**Redesigning an Antibody Fv Against RimK, Round by Round**

The target is the S6 modification enzyme RimK, and the sequence used here may be one domain of it: MKDLTTQTGIIVKCSKTAIEFFQNAQLVDFFSALEIPKEFQDIAVEFYDLIMENDHLAALLGCRGNYDIAIQIDEVTGTMTGWHWFK

The starting design is an antibody Fv with a heavy chain (HC) and a light chain (LC), each numbered straight through from its own first residue: VH: QVQLVQSGGEVKKPGASVKVSCKASGYTYEYDDISWVRQAPGQGLEWMGWILLDNGAPNYEQKFQGRVTMTTDTSTGTAYMELRSLTSDDTAVYYCARNGLSEDSSSNYNGFDVWGQGTTVTVSS VL: DIQLTQSPDSLAVSLGERATINCKSSQSLYYDFRKKNLLAWYQQKPGQPPKLLIYWGSTRESGVPDRFSGSGSGTDFTLTISSLQAEDVAVYYCQQTYKRRRTFGGGTKVDIK

A model of the two together, with the target as the first chain:
């Protein structure tokens, strides 16, 4: 599992089913795989990585079949702001 | 034992500002958050925002964005909430509260186990 | 935004009888990674701050009498007072702790019949 530190010093930890946000070692927010768009919940397998896309946090979600999804997450609110196909 | 002690009640005119203090006494963790919750007369509880006690960035409810400022003074263990441009709709009891103690880093999810006594703010012309 | 709907708005129960309060969430409050239902219950008496009764859906806060219990999961939660006492006359609130932006239910007033 990969850790990522944002510009504001938030540590983001990726697990298979959740993205967790830590400040001063305290869990301050999370994004659960259960919060992805409903149409993807039947094909989603697991989160596997974190990237920065133009200074925006994205979690990479492995899916059944041959394509993945980048879930864009606001590091302040822990909510999805968008998504796109990844590859 | 942790206590949250708030500043005294205030009467304000429309357009004024109010600044409520919340002093933590006893044992506290620097990573505890302080939430501010208000309750208008005869109404339910309304969450206003939170700030980490150790000088973290505040997070405000959208309704209050632009009119509220939450700060801390780590040397005194005191949190502050300032609400500007008051109207009669801001008449309420204002509480500070913190999350429960953590055995791990998930304490933010234990609910508010300690509450201040409340500060009554009355806005009248 | 996570909305919480409490029912009923008010409830009258005879001393020693059971009071049941419901809270329904607009989305699941189950955090499966940590296996917690992120819902809390509070009691508020007139002129007092709220008092935490239950967190994580069903865990009783220290010092809360055994007659208070929380149950449910996901979107549907219940606070039960198994044998209502005179000191239990209060307004009860649920609160979601799933997101950093907390929200409260509208409250349920419990009175003695």
């Amino acid at each position: 599992m990969k850790d990522l530190t944002t510009q504001t010093g938030i540590i983001v930890k990726c697990s298979k089913t959740a993205i967790e946000f830590f400040q001063n070692a305290q869990l301050v927010d999370f994004f659960s795989a259960l919060e992805i768009p409903k149409e993807f919940q039947d094909i989603a397998v697991e989160f596997y990585d974190l990237i920065m896309e133009n200074d925006h946090l994205a979690a990479l979600l492995g899916c059944r079949g041959n394509y993945d999804i980048a879930i864009q997450i606001d590091e302040v609110t822990g909510t999805m702001t968008g998504w796109h196909w990844f590859k | 034992q942790v206590q949250l002690v708030q500043s005294g009640g205030e009467v304000k005119k429309p357009g004024a500002s109010v600044k409520v203090s919340c002093k933590a006494s006893g044992y506290t963790y620097e990573y505890d958050d302080i939430s501010w919750v208000r309750q208008a007369p005869g109404q339910g509880l309304e969450w206003m925002g939170w700030i980490l006690l150790d000088n973290g960035a505040p997070n405000y409810e959208q309704k209050f964005q632009g009119r509220v400022t939450m700060t801390t003074d780590t040397s005194t263990g005191t949190a502050y909430m300032e609400l500007r441009s008051l109207t009669s709709d801001d008449t309420a009891v204002y509480y500070c509260a913190r999350n429960g103690l953590s055995e791990d880093s998930s304490s933010n999810y234990n609910g508010f186990d300690v509450w201040g006594q409340g500060t009554t703010v009355t806005v009248s012309s | 935004d996570i909305q919480l709907t409490q029912s009923p708005d008010s409830l009258a129960v005879s001393l020693g009888e059971r009071a049941t309060i419901n809270c329904k969430s607009s989305q699941s409050l189950y955090y499966d990674f940590r296996k917690k239902n992120l819902l809390a219950w509070y009691q508020q008496k007139p002129g007092q701050p709220p008092k935490l009764l239950i967190y994580w859906g069903s865990t009783r806060e220290s010092g809360v009498p055994d007659r208070f219990s929380g149950s449910g999961s996901g979107t549907d939660f219940t606070l039960t007072i198994s044998s209502l006492q005179a000191e239990d006359v209060a307004v009860y609130y649920c609160q979601q702790t799933y997101k950093r932006r907390r929200t409260f239910g509208g409250g349920t007033k419990v009175d003695i019949k």

Every structure and every outcome described here was computed by a structure prediction model; nobody measured binding.

1. The first round made one substitution, R to G at position 100 of LC, in the third light-chain loop. It scored far below the starting design, which therefore stayed in place. In that design, LC R100 formed a salt bridge with target D29, packed against target V28, and used its side chain to hydrogen-bond to the backbone of target V28 and V76. Glycine has no side chain, so it could supply none of this. The model did not settle on a placement for the variant, so its new contacts can't be read. The likely reason for the drop is the loss of a long, positively charged side chain beside an acidic residue.

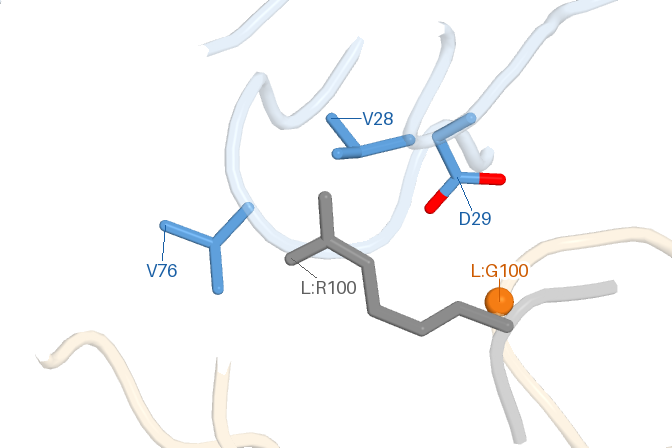
LC R100G, with the variant laid onto the earlier design's pose: the old side chain is gray, the new one orange, and target residues V28, D29 and V76 are blue. These views use one predicted model apiece and draw its polar contacts as dashes; some don't hold up in repeat predictions, and the text doesn't count them.

2. Next came G to Y at position 56 of HC, in the second heavy-chain loop. It was predicted to bind about as tightly as the best design so far, so it was not carried forward. HC G56 had no steady contact with the target. The new tyrosine did find one, packing against target Q23, but HC Y31 in the first loop no longer packed on target Q26. One contact appeared and another went, which may be why the score hardly moved. A larger side chain at the edge of an interface is not automatically a gain.

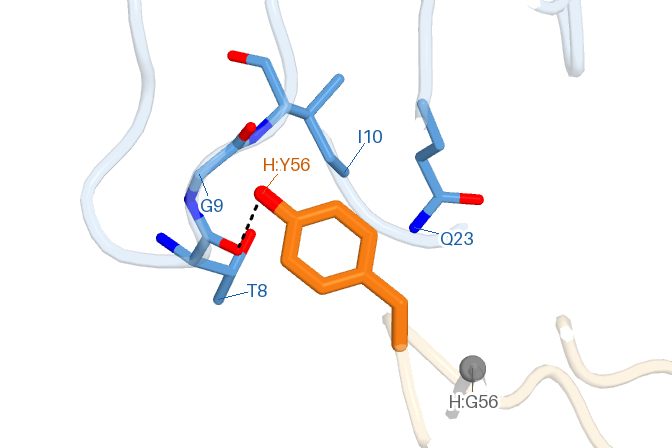
HC G56Y, shown with target residues T8, G9, I10 and Q23.

3. This round combined three LC substitutions: Y to S at position 31, R to Y at position 34, and K to R at position 99. Together they were expected to hurt badly, and the best design so far was kept. LC Y31 had packed on target A18, E20, F30 and S32 and hydrogen-bonded to E20. LC R34 had formed a salt bridge with that same E20 and packed on L27. LC K99 had paired with target E35 and reached the backbone of F30 and G78. The variant had no reliable pose to compare. Losing both an aromatic ring and a positive charge near E20 is a plausible cause, but the round can't separate the three changes.

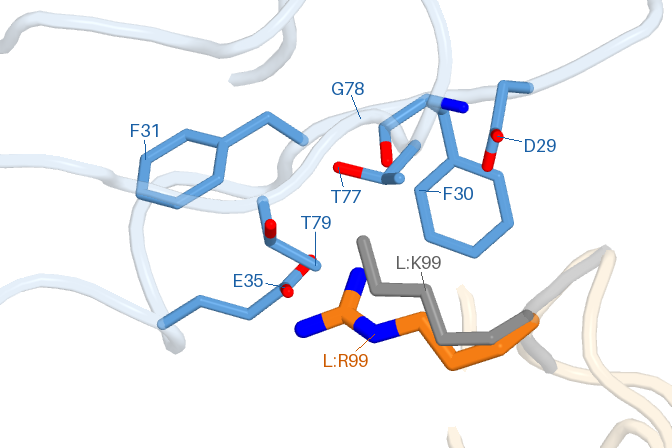
LC K99R, with the variant laid onto the earlier design's pose, shown with target residues D29, F30, F31, E35, T77, G78 and T79.

4. Three substitutions again: G to S at position 56 of HC, D to T at position 32 of LC, and L to F at position 38 of LC. The combination scored far below the best design so far and was dropped. Before the change, HC G56 made no steady contact, LC D32 packed on target L34, and LC L38 packed on target F30. None of these looks like a major anchor, and the variant's placement was too uncertain to show what replaced them. The contacts don't explain so large a fall, and no single substitution can be blamed.

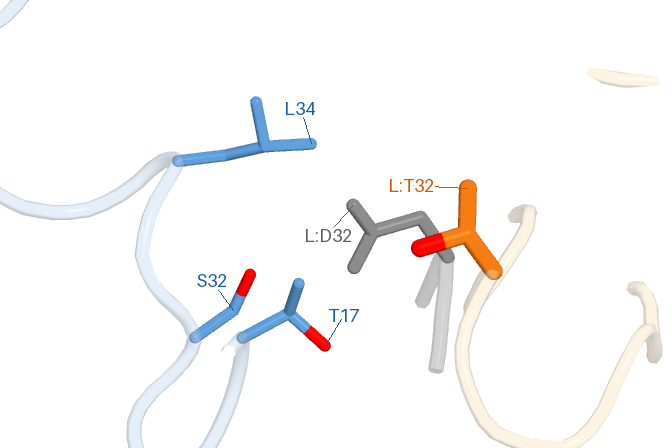
LC D32T, shown with target residues T17, S32 and L34.

5. A single substitution followed, S to T at position 106 of HC, in the long third heavy-chain loop. It was predicted to bind more tightly, and it became the best design so far. The direct change was small: HC S106 had only brushed target L27, while HC T106 lightly touched both Q26 and L27. Next door, the backbone of HC S107 gained a hydrogen bond to target Q26. Threonine is slightly larger and greasier than serine, which may have helped the loop settle against this strand, though contacts this slight account for only part of the gain.

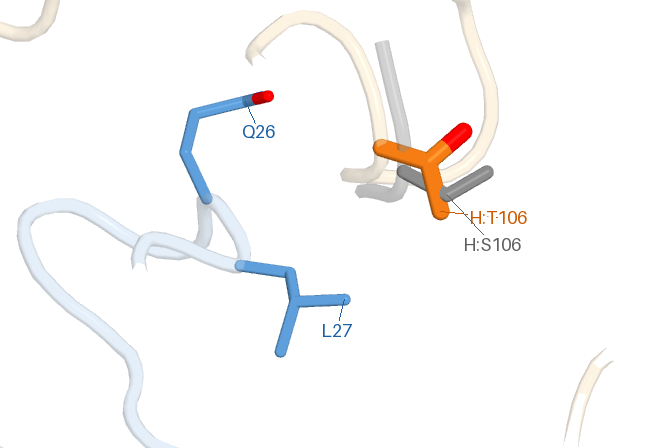
HC S106T, shown with target residues Q26 and L27.

6. With HC T106 now in place, the next substitution was Y to W at position 98 of LC, in the third light-chain loop. It scored below the best design so far and was not kept. LC Y98 had packed on target F30 and hydrogen-bonded to E35. The tryptophan packed on F30, S32 and E35, a broader set, but lost the hydrogen bond. Elsewhere, LC D32 lost its hydrogen bond to target S32 and its packing on L34, and HC Y109 lost its hydrogen bond to the backbone of V28. The extra packing probably did not make up for the polar contacts that went missing.

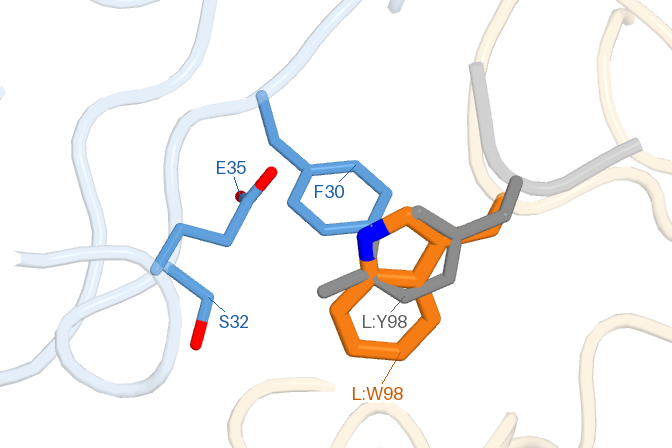
LC Y98W, shown with target residues F30, S32 and E35.

7. Three neighbors in the first light-chain loop changed at once: Y to I at position 31, D to R at position 32, and F to L at position 33. The trio was predicted to bind far more weakly, so the best design so far stood. LC Y31 had covered target A18, E20 and F30 and hydrogen-bonded to E20; LC D32 had hydrogen-bonded to S32 and packed on L34; LC F33 had packed on S15, A18 and E20. The variant gave no trustworthy pose. Two aromatic rings were lost and one charge was reversed, any of which could have contributed.

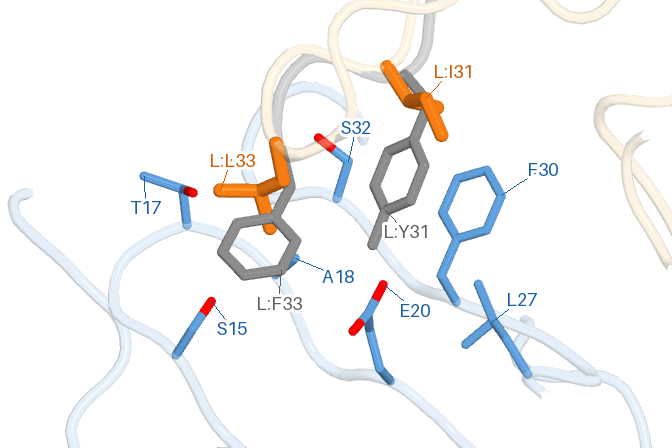
LC Y31I and F33L, with the variant laid onto the earlier design's pose, shown with target residues S15, T17, A18, E20, L27, F30 and S32.

8. Another LC trio came next: Y to N at position 31, L to K at position 38, and K to L at position 99. It was expected to hurt badly and was discarded. LC Y31 had the contacts just described, LC L38 packed on target F30, and LC K99 held a salt bridge with E35 and a hydrogen bond to the backbone of F30. The new arrangement could not be read with confidence. On chemistry alone, the set looks unfavorable, since it put a charge where a greasy side chain had met F30 and a greasy side chain where a charge had met E35. Which change mattered most remains open.

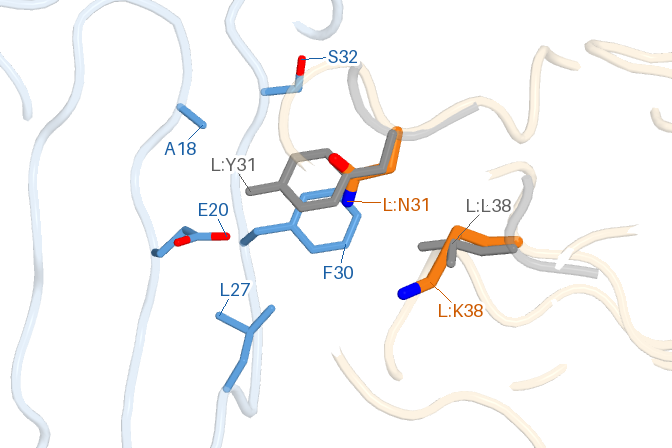
LC Y31N and L38K, with the variant laid onto the earlier design's pose, shown with target residues A18, E20, L27, F30 and S32.

9. This round joined D to W at position 32, F to L at position 33 and R to K at position 100, all in LC. It scored far below the best design so far, which remained unchanged. LC D32 had hydrogen-bonded to target S32 and packed on L34, LC F33 had packed on S15, A18 and E20, and LC R100 had packed on V28 and D29 while hydrogen-bonding to the backbone of V28. Lysine keeps arginine's positive charge, so lost charge at position 100 can't be the explanation. With no dependable pose for the variant, the cause stays unresolved.

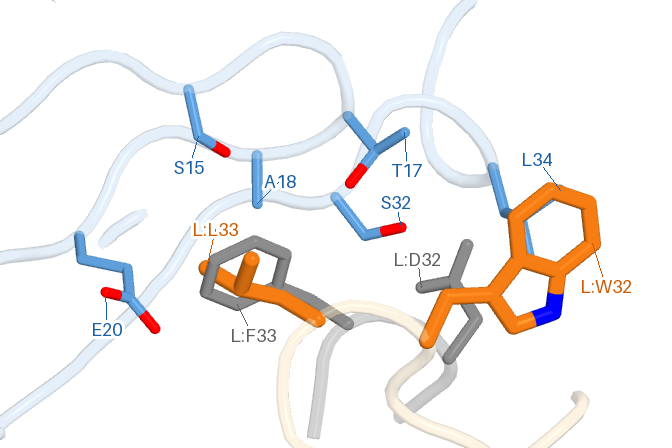
LC D32W and F33L, shown with target residues S15, T17, A18, E20, S32 and L34.

10. The substitutions here were D to T at position 54 of HC, N to Y at position 108 of HC, and Y to I at position 31 of LC. Together they were predicted to bind far more weakly, and none was carried forward. HC D54 had hydrogen-bonded to target N24 and packed on it. The side chain of HC N108 had hydrogen-bonded to the backbone of L27, and LC Y31 had bridged A18, E20 and F30. The model was unsure where the altered residues went. Each substitution put a working polar contact at risk, but the round doesn't show which loss counted.

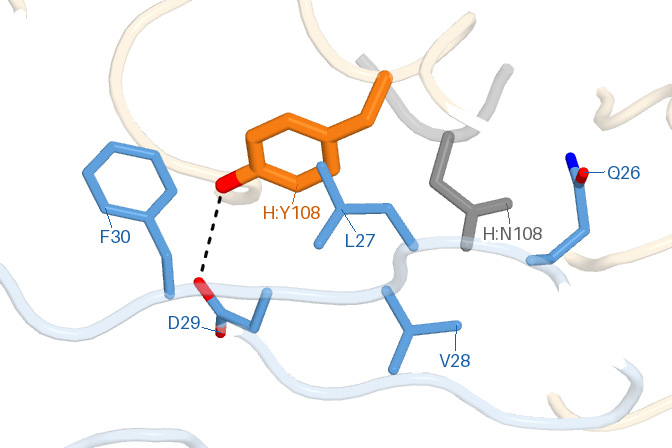
HC N108Y, shown with target residues Q26, L27, V28, D29 and F30.

11. F to Y at position 33 of LC was then tried alone. It scored level with the best design so far, so the phenylalanine stayed for the moment. Both residues packed on the same three target residues, S15, A18 and E20. The aromatic ring was kept, and the added hydroxyl made no new contact, which fits a result that barely moved.

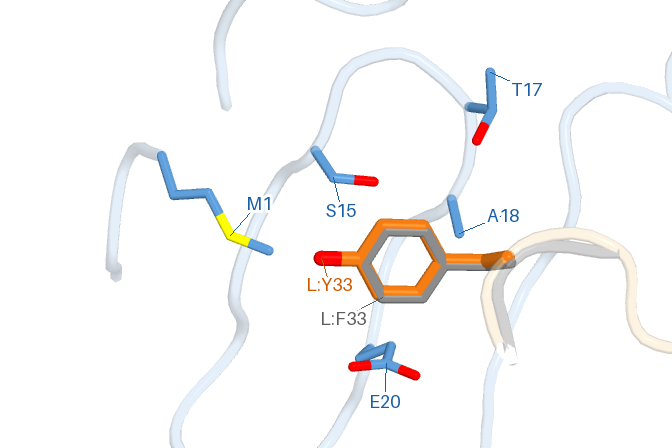
LC F33Y, shown with target residues M1, S15, T17, A18 and E20.

12. At position 107 of HC, the substitution was S to D. It was expected to hurt, and the best design so far was kept. HC S107 had hydrogen-bonded to target Q26 through both its backbone and its side chain. HC D107 only grazed Q26. The backbone of LC R100 gained a hydrogen bond to target D29, but that did not rescue the score. The weaker prediction most likely reflects the two lost hydrogen bonds; a small polar residue had suited this spot better than a charged one.

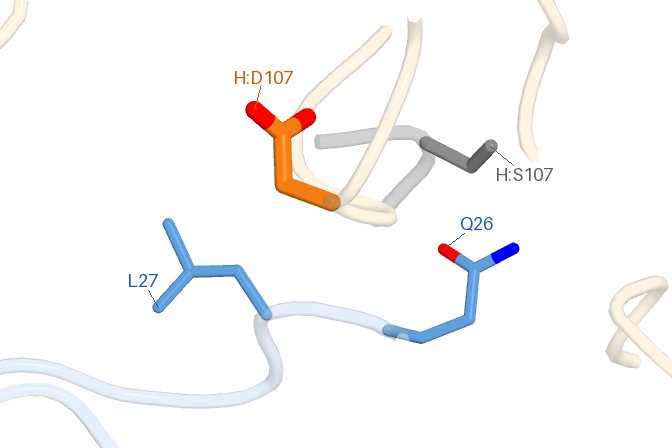
HC S107D, shown with target residues Q26 and L27.

13. Three substitutions were made together: L to F at position 52 of HC, Y to L at position 109 of HC, and F to Y at position 33 of LC. The combination scored above the best design so far and replaced it. HC L52 had only skimmed target Q23, while HC F52 packed on Q23, N24 and V28. HC L109 kept the packing on L27 and F30 but gave up the tyrosine's hydrogen bonds to the backbone of V28 and D29. LC Y33 held the same contacts as before. In addition, the side chain of HC S105 now hydrogen-bonded to the backbone of A25, and HC T106 packed on L27. Because F to Y at position 33 had made little difference alone, the gain more likely came from the heavy-chain pair, perhaps through the larger ring at position 52, but the two were never separated.

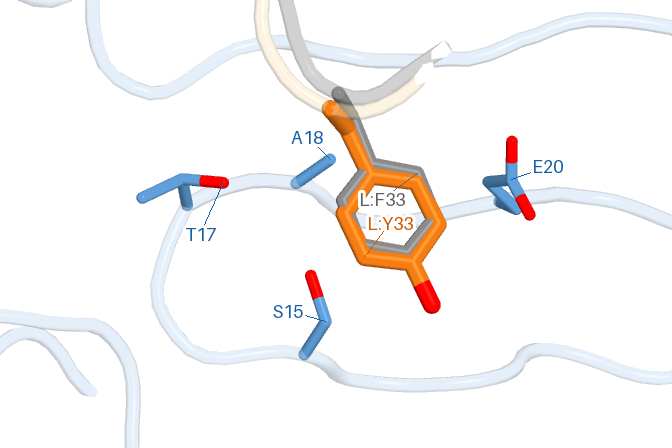
LC F33Y, shown with target residues S15, T17, A18 and E20.

14. Y to W at position 98 of LC returned, now in the new background. This time it was predicted to bind about as tightly as the best design so far, and the tyrosine was retained. The tryptophan packed on target F30, S32 and E35 and, unlike in round 6, kept the hydrogen bond to E35. LC R100 gained side-chain hydrogen bonds to the backbone of L27 and V28, and HC N108 packed on L27, while LC Y31 no longer packed on E20. Keeping the bond to E35 may be what separated this result from the earlier one.

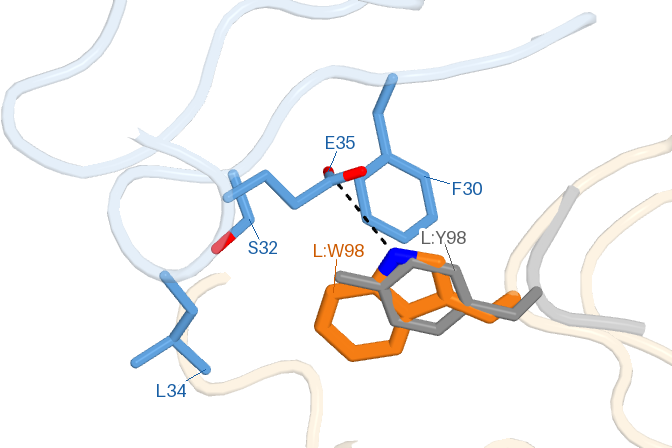
LC Y98W in the newer background, shown with target residues F30, S32, L34 and E35.

15. This round combined D to H at position 32 of HC, D to N at position 54 of HC, and K to R at position 99 of LC. The score was essentially unchanged, and the best design so far stayed. HC position 32 touched nothing steadily before or after. HC N54 kept the hydrogen bond to target N24. LC R99 held the salt bridge with E35, added one with D29, and still reached the backbone of F30, though no longer that of G78. Preserving the positive charge at position 99 probably helped the trio hold level.

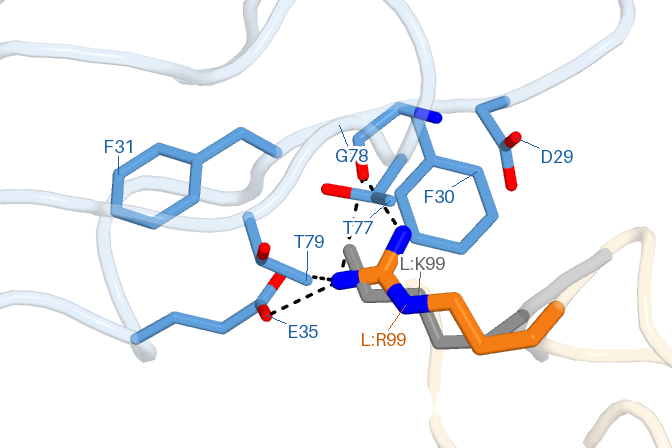
LC K99R, shown with target residues D29, F30, F31, E35, T77, G78 and T79.

16. D to N at position 54 of HC appeared again, with S to W at position 105 of HC and K to M at position 99 of LC. The set scored below the best design so far and was rejected. HC N54 again kept its bond to target N24. HC W105 packed on F22 and A25 and kept the backbone pairing with L27, but lost the side-chain bond to the backbone of A25 and the packing on Q26. HC Y31 gained packing on N24 and A25. LC M99 had no steady contact at all, where the lysine had paired with E35 and reached the backbone of F30 and G78. That lost charge is the likeliest culprit, though the tryptophan can't be cleared.

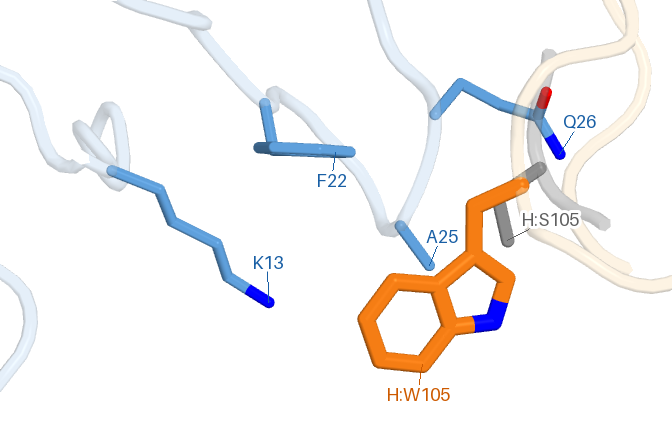
HC S105W, shown with target residues K13, F22, A25 and Q26.

17. S to R at position 105 of HC was tested by itself. It was predicted to bind about as tightly as the best design so far and was not adopted. The arginine packed on target A25 and Q26 and preserved the backbone-to-backbone hydrogen bond with L27, but the serine's side-chain bond to the backbone of A25 was gone. The surviving backbone contact may explain why such a different side chain changed so little.

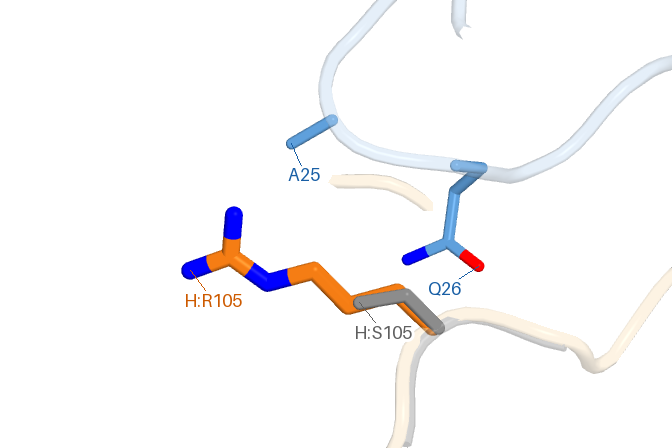
HC S105R, shown with target residues A25 and Q26.

The overall best was therefore the design from round 13, which carries HC F52, T106 and L109 together with LC Y33. It scored far above the starting design, although the model is only moderately confident in its interface: VH: QVQLVQSGGEVKKPGASVKVSCKASGYTYEYDDISWVRQAPGQGLEWMGWIFLDNGAPNYEQKFQGRVTMTTDTSTGTAYMELRSLTSDDTAVYYCARNGLSEDSTSNLNGFDVWGQGTTVTVSS VL: DIQLTQSPDSLAVSLGERATINCKSSQSLYYDYRKKNLLAWYQQKPGQPPKLLIYWGSTRESGVPDRFSGSGSGTDFTLTISSLQAEDVAVYYCQQTYKRRRTFGGGTKVDIK

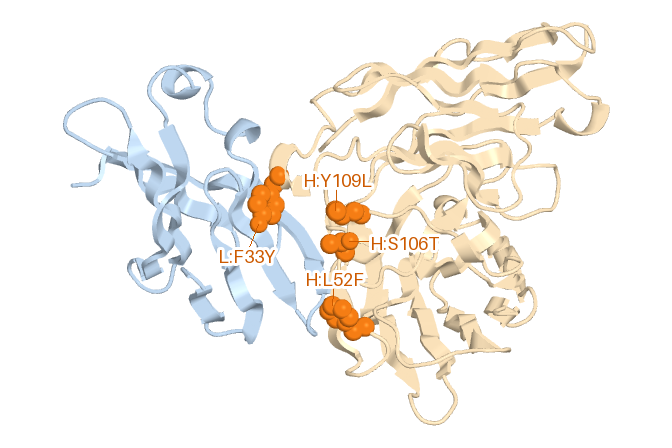
The whole final complex, with the target in pale blue, the binder in pale orange, and the side chains that differ from the start shown as orange spheres.

What do the predictions favor in a binder for this target? First, positive charge from the third light-chain loop. LC R100 sits by target V28 and D29, and removing its side chain alone was very costly; even lysine there belonged to a failed trio. LC K99 faces E35. Arginine was tolerated there in one trio, though another containing it failed, and both sets that replaced the charge with a greasy residue did worse.

Second, aromatic side chains from the light chain. At LC 33, phenylalanine and tyrosine performed alike over S15, A18 and E20, while leucine appeared only in failed sets. LC Y31 combines a ring over A18 and F30 with a hydrogen bond to E20; every set that replaced it fell far, though it was never tested alone. At LC 98, tyrosine is the safer choice, and tryptophan held level only when it kept its bond to E35. LC R34, D32 and L38 changed only in failed groups, so they are best left alone until tested singly.

Third, a close fit from the heavy chain along target residues 23 to 30. Phenylalanine at HC 52 and leucine at HC 109 arrived together in a better design, so their credit is shared. Threonine at HC 106 helped by itself. HC S107 should stay small and polar, since aspartate weakened the prediction. HC 105 accepted arginine while its backbone bond to L27 held. At HC 54, asparagine kept the contact with N24 as aspartate did.

What to avoid is trading a working charge or hydrogen bond for bulk alone, and changing several contact residues at once, which so often left the model without a clear pose and the reader without a clear cause.